Substitutions in a minibinder against a fructose phosphotransferase

The target was protein-N(pi)-phosphohistidine--D-fructose phosphotransferase, possibly a single domain of it.

Target sequence: MTTRAGRDEIQPFSSERNLHIVAVTACATGVAHTYMAAEQLEKLAKQYHFAIKIETQGVLGLKNPITDKDIFESELAIIASDITIDNPSRFDGCRILNVCINSLLLKPAEVIAAMRKSLNLPRGNVIDL

Starting binder: MSKEDQRMAMELFGMLTKEQILSLAKEFAKKFGMKLYEKKLDEAANKMSKREFAQDFVNAMAMAMAMNPGSEELEEWMRYLKSLYRFLKRNQ

This is the structural model for those sequences.
């Protein structure tokens, strides 16, 4: 409830250790939205103090692939996609947050709230935002 | 960005070469701090047709405006594009 006076009003996900998140951004029709979504996720990671690795899929092919090791080390997978991503079964059993790219770009606070909700639920939970 | 502005932008870009469109997209991405998009523009232009690339750039501008309503810098950018469109249309 109470925030510290005169300090950052933004509540980090972890104050004492890195929270590791993996993400996929994917758009069927072009390049811009895919990379704008990736950049939004990087901005949120900096603002809310989590580590993120982002795979992009689309017209330029698959870039920065999320490996099984990355998934094992992560607490949550964010699927920011307007299409079915490549190899979605690799995330089976993870905490999964599904969000369309428009919502991530236009309503980032709702994405943050959904991440907090997911992290308070057991692994295997899926939130469709 | 209105549907009319999007149609105007596509018509403008139809009057340009792909390399002129790419130059505008780089200028836009640089001016508005879109670093990851900027880094991919050469590859995108190489892999996409002129029409596809133009539409992708229009989509970038439309989203940037939706993310930043009331931005005077984005409004100024659109006025610049409208000026260019009117100039080229008049000199067809």
């Amino acid at each position: 409830m109470t925030t510290r006076a005169g300090r950052d009003e933004i509540q980090p996900f972890s104050s004492e250790r890195n929270l590791h998140i993996v993400a996929v951004t994917a758009c069927a029709t072009g390049v811009a939205h895919t990379y704008m979504a990736a950049e939004q996720l990087e901005k949120l990671a900096k603002q809310y103090h989590f580590a993120i690795k982002i795979e992009t899929q689309g017209v330029l092919g698959l870039k920065n692939p999320i490996t099984d090791k990355d998934i094992f080390e992560s607490e949550l997978a964010i699927i920011a996609s307007d299409i079915t991503i490549d190899n979605p079964s690799r995330f089976d059993g993870c905490r999964i947050l599904n969000v369309c790219i428009n919502s991530l770009l236009l309503k980032p606070a709702e994405v943050i709230a959904a991440m907090r909700k997911s992290l308070n639920l057991p692994r295997g939970n899926v939130i469709d935002l | 960005m209105s549907k009319e502005d999007q149609r105007m932008a596509m018509e403008l870009f139809g009057m340009l070469t792909k390399e002129q469109i790419l130059s505008l997209a780089k200028e836009f991405a640089k001016k508005f701090g879109m670093k990851l998009y900027e880094k991919k523009l050469d590859e995108a232009a190489n892999k996409m047709s002129k029409r596809e690339f133009a539409q992708d750039f229009v989509n970038a501008m439309a989203m940037a405006m939706a993310m930043n309503p009331g931005s005077e810098e984005l409004e100024e950018w659109m006025r610049y594009l409208k000026s260019l469109y009117r100039f080229l249309k008049r000199n067809q």

All structures and binding outcomes were computed predictions, not measurements.

Mutant 1. With S71D introduced into the binder, binding to the target was predicted to stay about the same. Ser71 sat in a loop with no steady target contact, and Asp71 made none either, so the new charge apparently had nothing to act on. The starting design remained the incumbent, the best design so far.

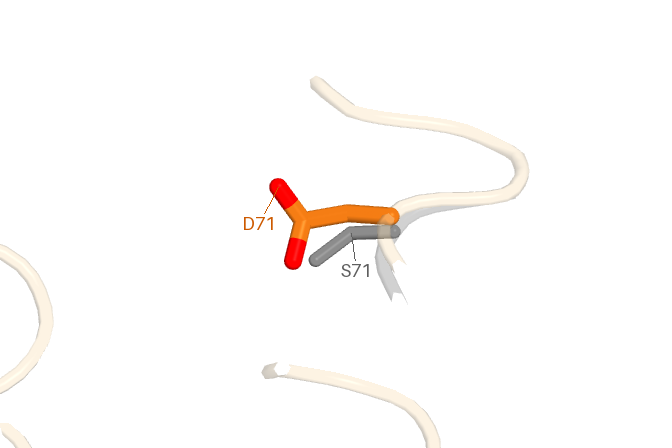
S71D, with no target residue near enough to draw; close-ups show the old side chain in gray, the new one in orange and target residues in blue. The close-ups each come from a single predicted structure, whose polar contacts are dashed; some don't hold up in repeat predictions, and the text doesn't count them.

Mutant 2. For predicted binding, M67R was harmful. Met67, in binder helix 4, had packed against target Leu105. Arg67 kept that contact and hydrogen-bonded to target Gln40 and the Leu105 backbone, while binder Tyr37 picked up target Val31. The added bonds may not have repaid the cost of putting a charged group beside a hydrophobic patch. Met67 stayed.

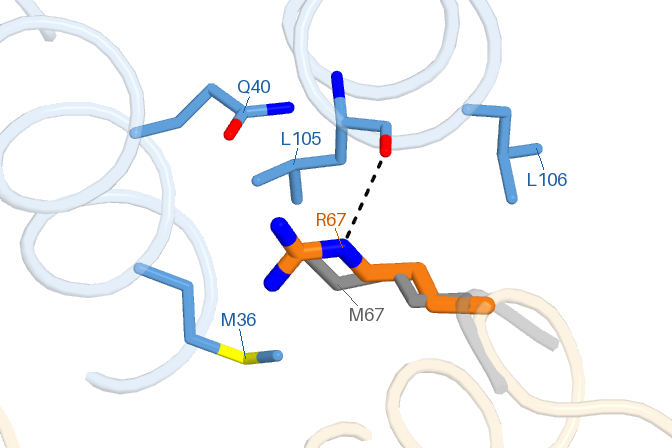
M67R with target Met36, Gln40, Leu105 and Leu106.

Mutant 3. Under E43L, modelled binding was worse. Glu43, in binder helix 3, had rested against target Leu60 and formed a salt bridge with target Lys63. Leucine preserved the packing but could not pair with the lysine, and binder Met48 also lost touch with target Val59. The missing salt bridge was the likeliest cause, and Glu43 was retained.

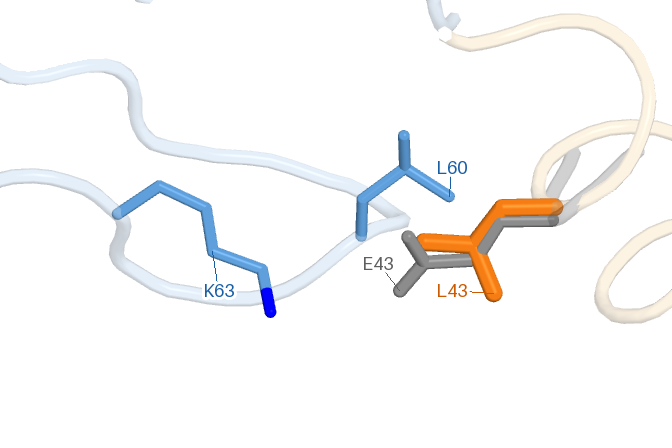
E43L with target Leu60 and Lys63.

Mutant 4. When A60I was introduced, binding was predicted to weaken sharply. Ala60, in binder helix 4, had only grazed target Ala32 and Met36. With isoleucine there, the complex could not be modelled reliably. The alanine's light contact may have marked a tight space, with no room for a larger, branched side chain. The substitution was dropped.

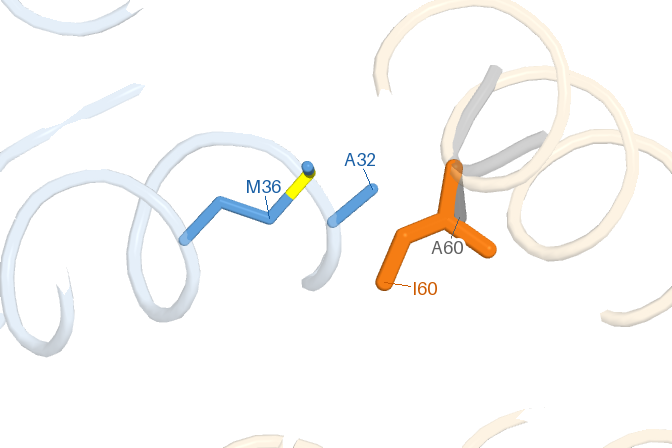
A60I with target Ala32 and Met36.

Mutant 5. For predicted binding to the target, A64K was beneficial. Ala64, in binder helix 4, had just brushed target Met36, and Lys64 did no more than that. Lysine is well suited to the partly exposed side of a helix, but the contacts did not explain the gain. This mutant became the incumbent, and Lys64 was carried forward.

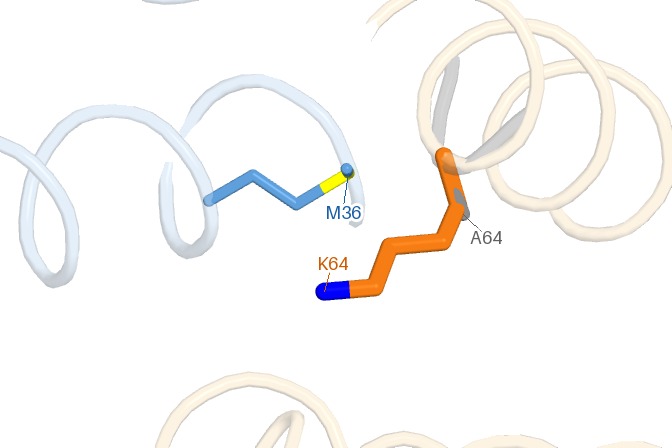
A64K with target Met36.

Mutant 6. Under M63Y, computed binding was worse. Met63, in binder helix 4, had nestled among target His33, Met36, Asn102, Leu105 and Leu106. Tyr63 added a hydrogen bond to His33 and kept most of the packing, but lost Leu106. A flexible methionine probably followed this uneven surface better than a rigid ring could. The incumbent kept Met63.

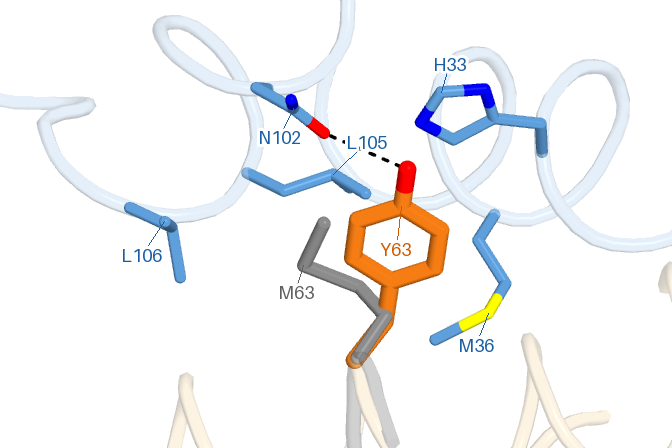
M63Y with target His33, Met36, Asn102, Leu105 and Leu106.

Mutant 7. With A60Q in the binder, binding was expected to weaken greatly. Alanine's faint contact with target Ala32 and Met36 again gave way to a complex with no dependable arrangement. Since polar glutamine and hydrophobic isoleucine fared alike, their shared bulk seemed the better explanation than their chemistry. Ala60 stayed.

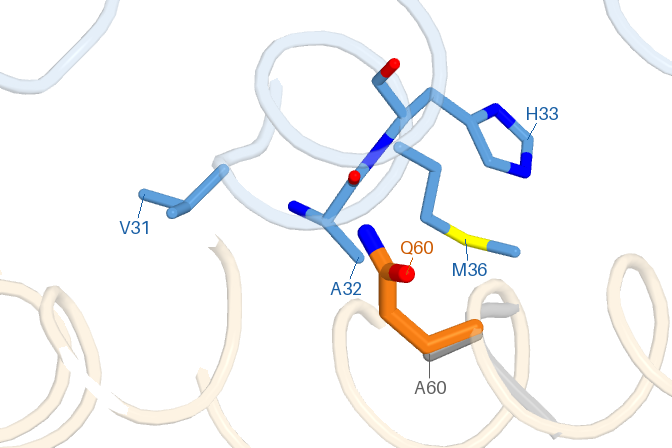
A60Q laid onto the earlier design's pose, with target Val31, Ala32, His33 and Met36.

Mutant 8. In the prediction, A44Y was very harmful to binding. Ala44, in binder helix 3, had sat against target Val31. Tyr44 touched Val31 and also reached target Leu60, but binder Lys47 lost its packing on Leu60 and binder Asp56 its packing on target Ala32. The ring appeared to gain its own contact by crowding its neighbors off the target. It was not kept.

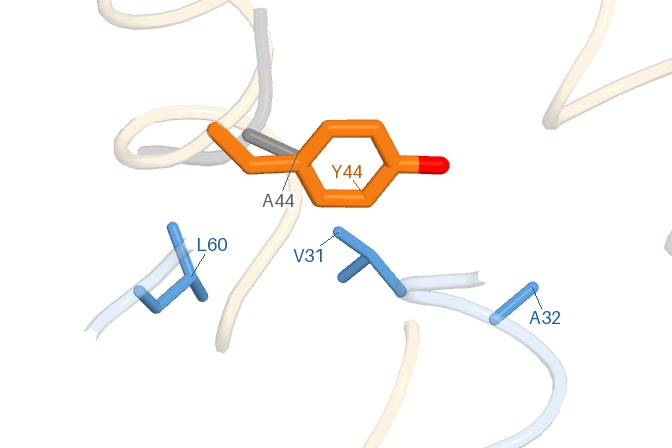
A44Y with target Val31, Ala32 and Leu60.

Mutant 9. Under K47Q, predicted binding was essentially unaffected. Lys47, in binder helix 3, had lain against target Leu60, and Gln47 did the same. The contact presumably came from the hydrocarbon stem that both residues have, with little need for the positive charge. The incumbent was unchanged.

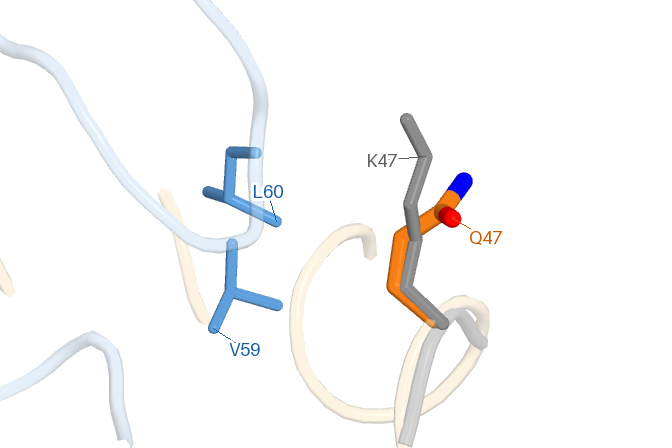
K47Q with target Val59 and Leu60.

Mutant 10. Once L36E was introduced, binding was predicted to weaken markedly. Leu36, in binder helix 3, had packed against target Tyr35, Ala38 and Glu39. Glu36 lost Ala38 and brought its negative charge close to target Glu42. Binder Tyr37 gained contact with target Val31, but poorer hydrophobic packing and charge repulsion probably outweighed that. Leu36 was retained.

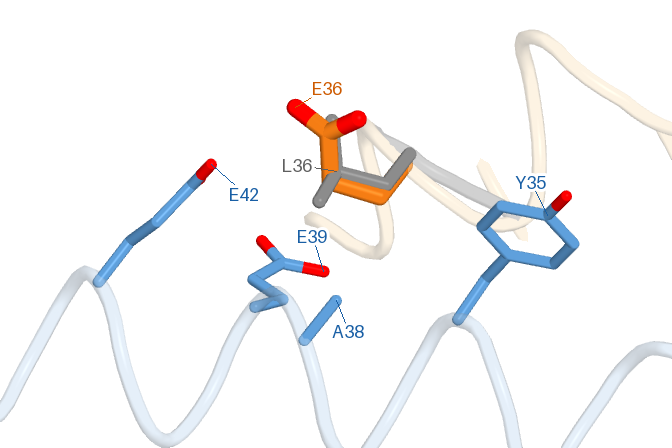
L36E with target Tyr35, Ala38, Glu39 and Glu42.

Mutant 11. For modelled binding, L36R was harmful. Arg36 kept leucine's packing on target Tyr35, Ala38 and Glu39, showed a backbone hydrogen bond to Glu39, and reached target Glu42 to form a salt bridge. The complementary charge may explain why it cost less than glutamate. That both fell short of leucine suggested a site that preferred a hydrophobic side chain. Leu36 again stayed.

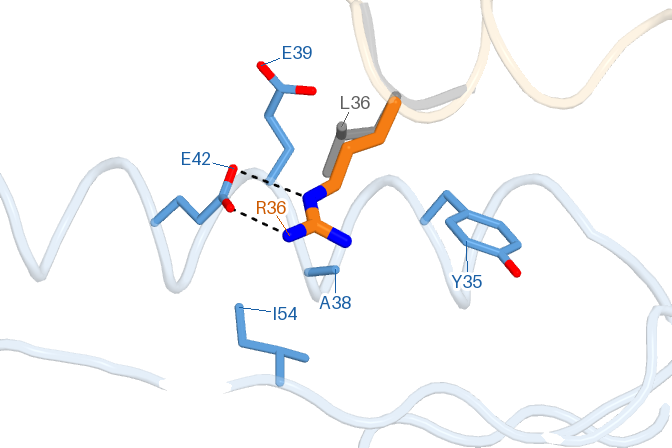
L36R with target Tyr35, Ala38, Glu39, Glu42 and Ile54.

Mutant 12. Under M67L, binding was computed to be worse. Binder Met67 had contacted target Leu105, whereas Leu67 touched both Leu105 and Leu106, so the contacts alone did not account for the loss. With arginine also unfavorable, the site may have wanted a side chain that was both uncharged and unbranched. The substitution was not carried forward.

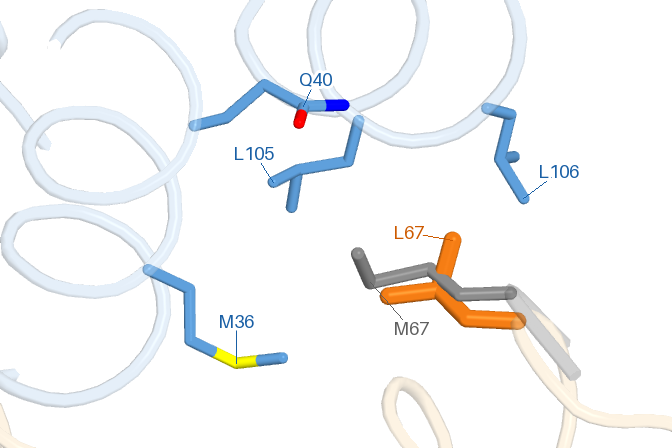
M67L with target Met36, Gln40, Leu105 and Leu106.

Mutant 13. With E43M introduced, binding was predicted to weaken. Like leucine before it, binder Met43 maintained the packing on target Leu60 but gave up glutamate's salt bridge to target Lys63. The same result from differently shaped hydrophobic residues strengthened the inference that the charge pair mattered. Glu43 remained.

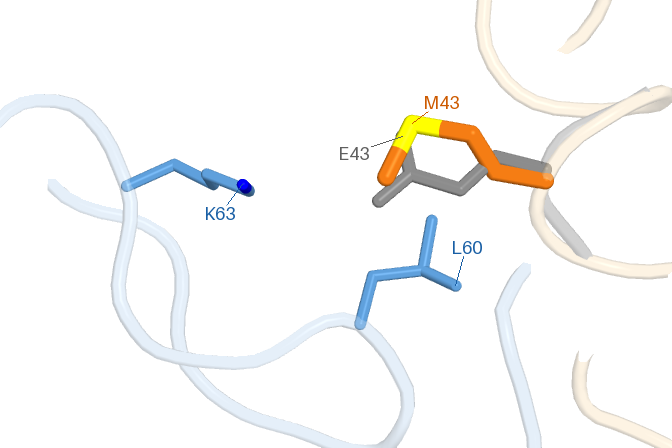
E43M with target Leu60 and Lys63.

Mutant 14. For predicted binding, D56P was severely harmful. Asp56, in binder helix 4, had packed against target Gly30, Val31 and Ala32 and hydrogen-bonded to the backbone of Val31 and Ala32, much as an aspartate caps the start of a helix. The proline mutant yielded no trustworthy complex. Proline cannot make those side-chain bonds and may also have distorted the binder's helix, causes that this mutant could not separate. Asp56 was kept.

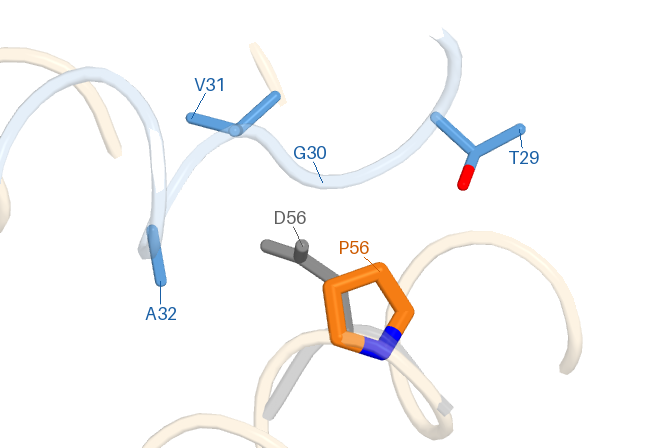
D56P with target Thr29, Gly30, Val31 and Ala32.

Mutant 15. Under L36G, binding was predicted to be far worse. Glycine removed the binder side chain that had covered target Tyr35, Ala38 and Glu39, and the binder could no longer be placed on the target with confidence. Glycine may also have loosened helix 3. Together with the charged replacements, this pointed to Leu36 as a hydrophobic anchor, and it stayed.

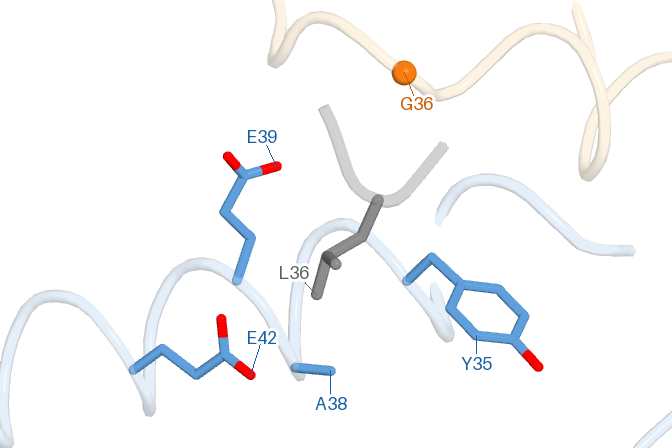
L36G laid onto the earlier design's pose, with target Tyr35, Ala38, Glu39 and Glu42.

Mutant 16. When K40F was introduced, binding was predicted to improve. Lys40, in binder helix 3, had packed against target Tyr35 and Leu60 while holding its positive charge near target Lys63. Phe40 kept that packing and extended it to Lys63, and binder Lys64 now settled against target Met36. The gain plausibly came from removing the repulsion and putting an aromatic ring among hydrophobic neighbors. This mutant became the incumbent.

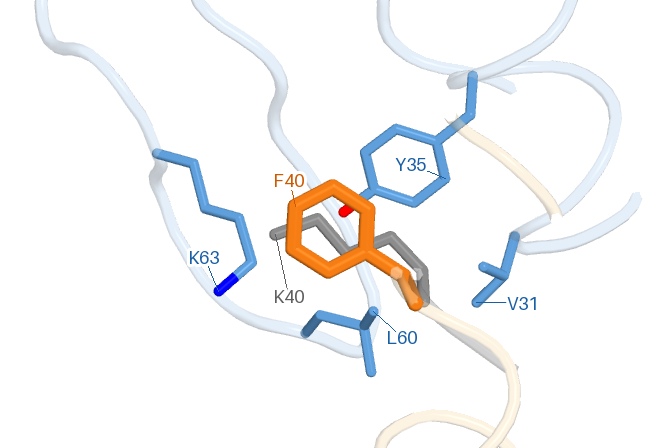
K40F with target Val31, Tyr35, Leu60 and Lys63.

Mutant 17. For predicted binding, F53L was inconsequential. Neither phenylalanine nor leucine at this position in binder helix 4 made steady contact with the target. Binder Tyr37 gained a contact with target Val31, with no appreciable benefit. The incumbent kept Phe53.

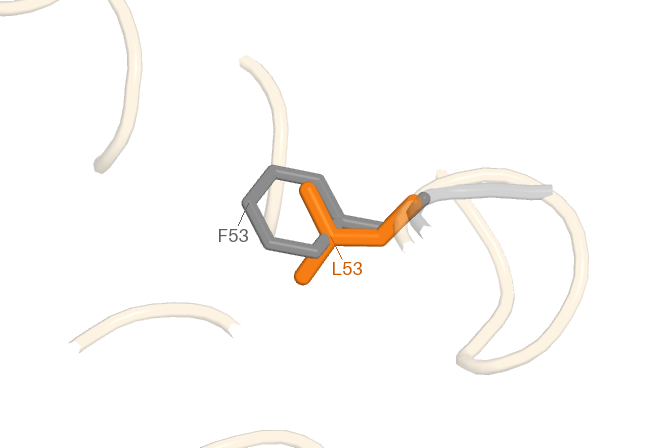
F53L, with no target residue near enough to draw.

The best design overall was mutant 16, carrying K40F + A64K. It was predicted to bind better than the starting design, and its interface was modelled with confidence.

Final binder: MSKEDQRMAMELFGMLTKEQILSLAKEFAKKFGMKLYEKFLDEAANKMSKREFAQDFVNAMAMKMAMNPGSEELEEWMRYLKSLYRFLKRNQ

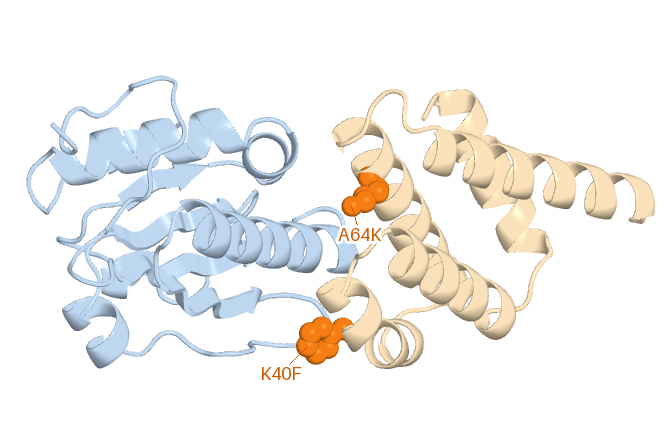
The whole final complex, with the target in pale blue, the binder in pale orange and the side chains that differ from the start as orange spheres.

On binder helix 3, the predictions favored hydrophobic leucine at position 36 against target Ala38 and Glu39, and aromatic phenylalanine at 40 against target Tyr35, Leu60 and Lys63. They also favored an acidic residue at 43 to pair with target Lys63, and small alanine at 44 against target Val31. Position 47, beside target Leu60, accepted lysine or glutamine.

On binder helix 4, they favored aspartate at 56 to hydrogen-bond with the backbone of target Val31 and Ala32, and alanine at 60 facing target Ala32 and Met36. Flexible methionines were preferred at 63 and 67, over the target patch around Leu105. Lysine at 64 was favored for unclear reasons, even though it lay near the like charge of target Lys43 in the final model.

The predictions argued against bulk at binder positions 44 and 60, charge or glycine at 36, proline at 56, and loss of the acid at 43. Extra hydrogen bonds or a new salt bridge did not make up for replacing a well-fitted hydrophobic residue at 36, 63 or 67, and the substitutions away from the interface, at 53 and 71, made little predicted difference.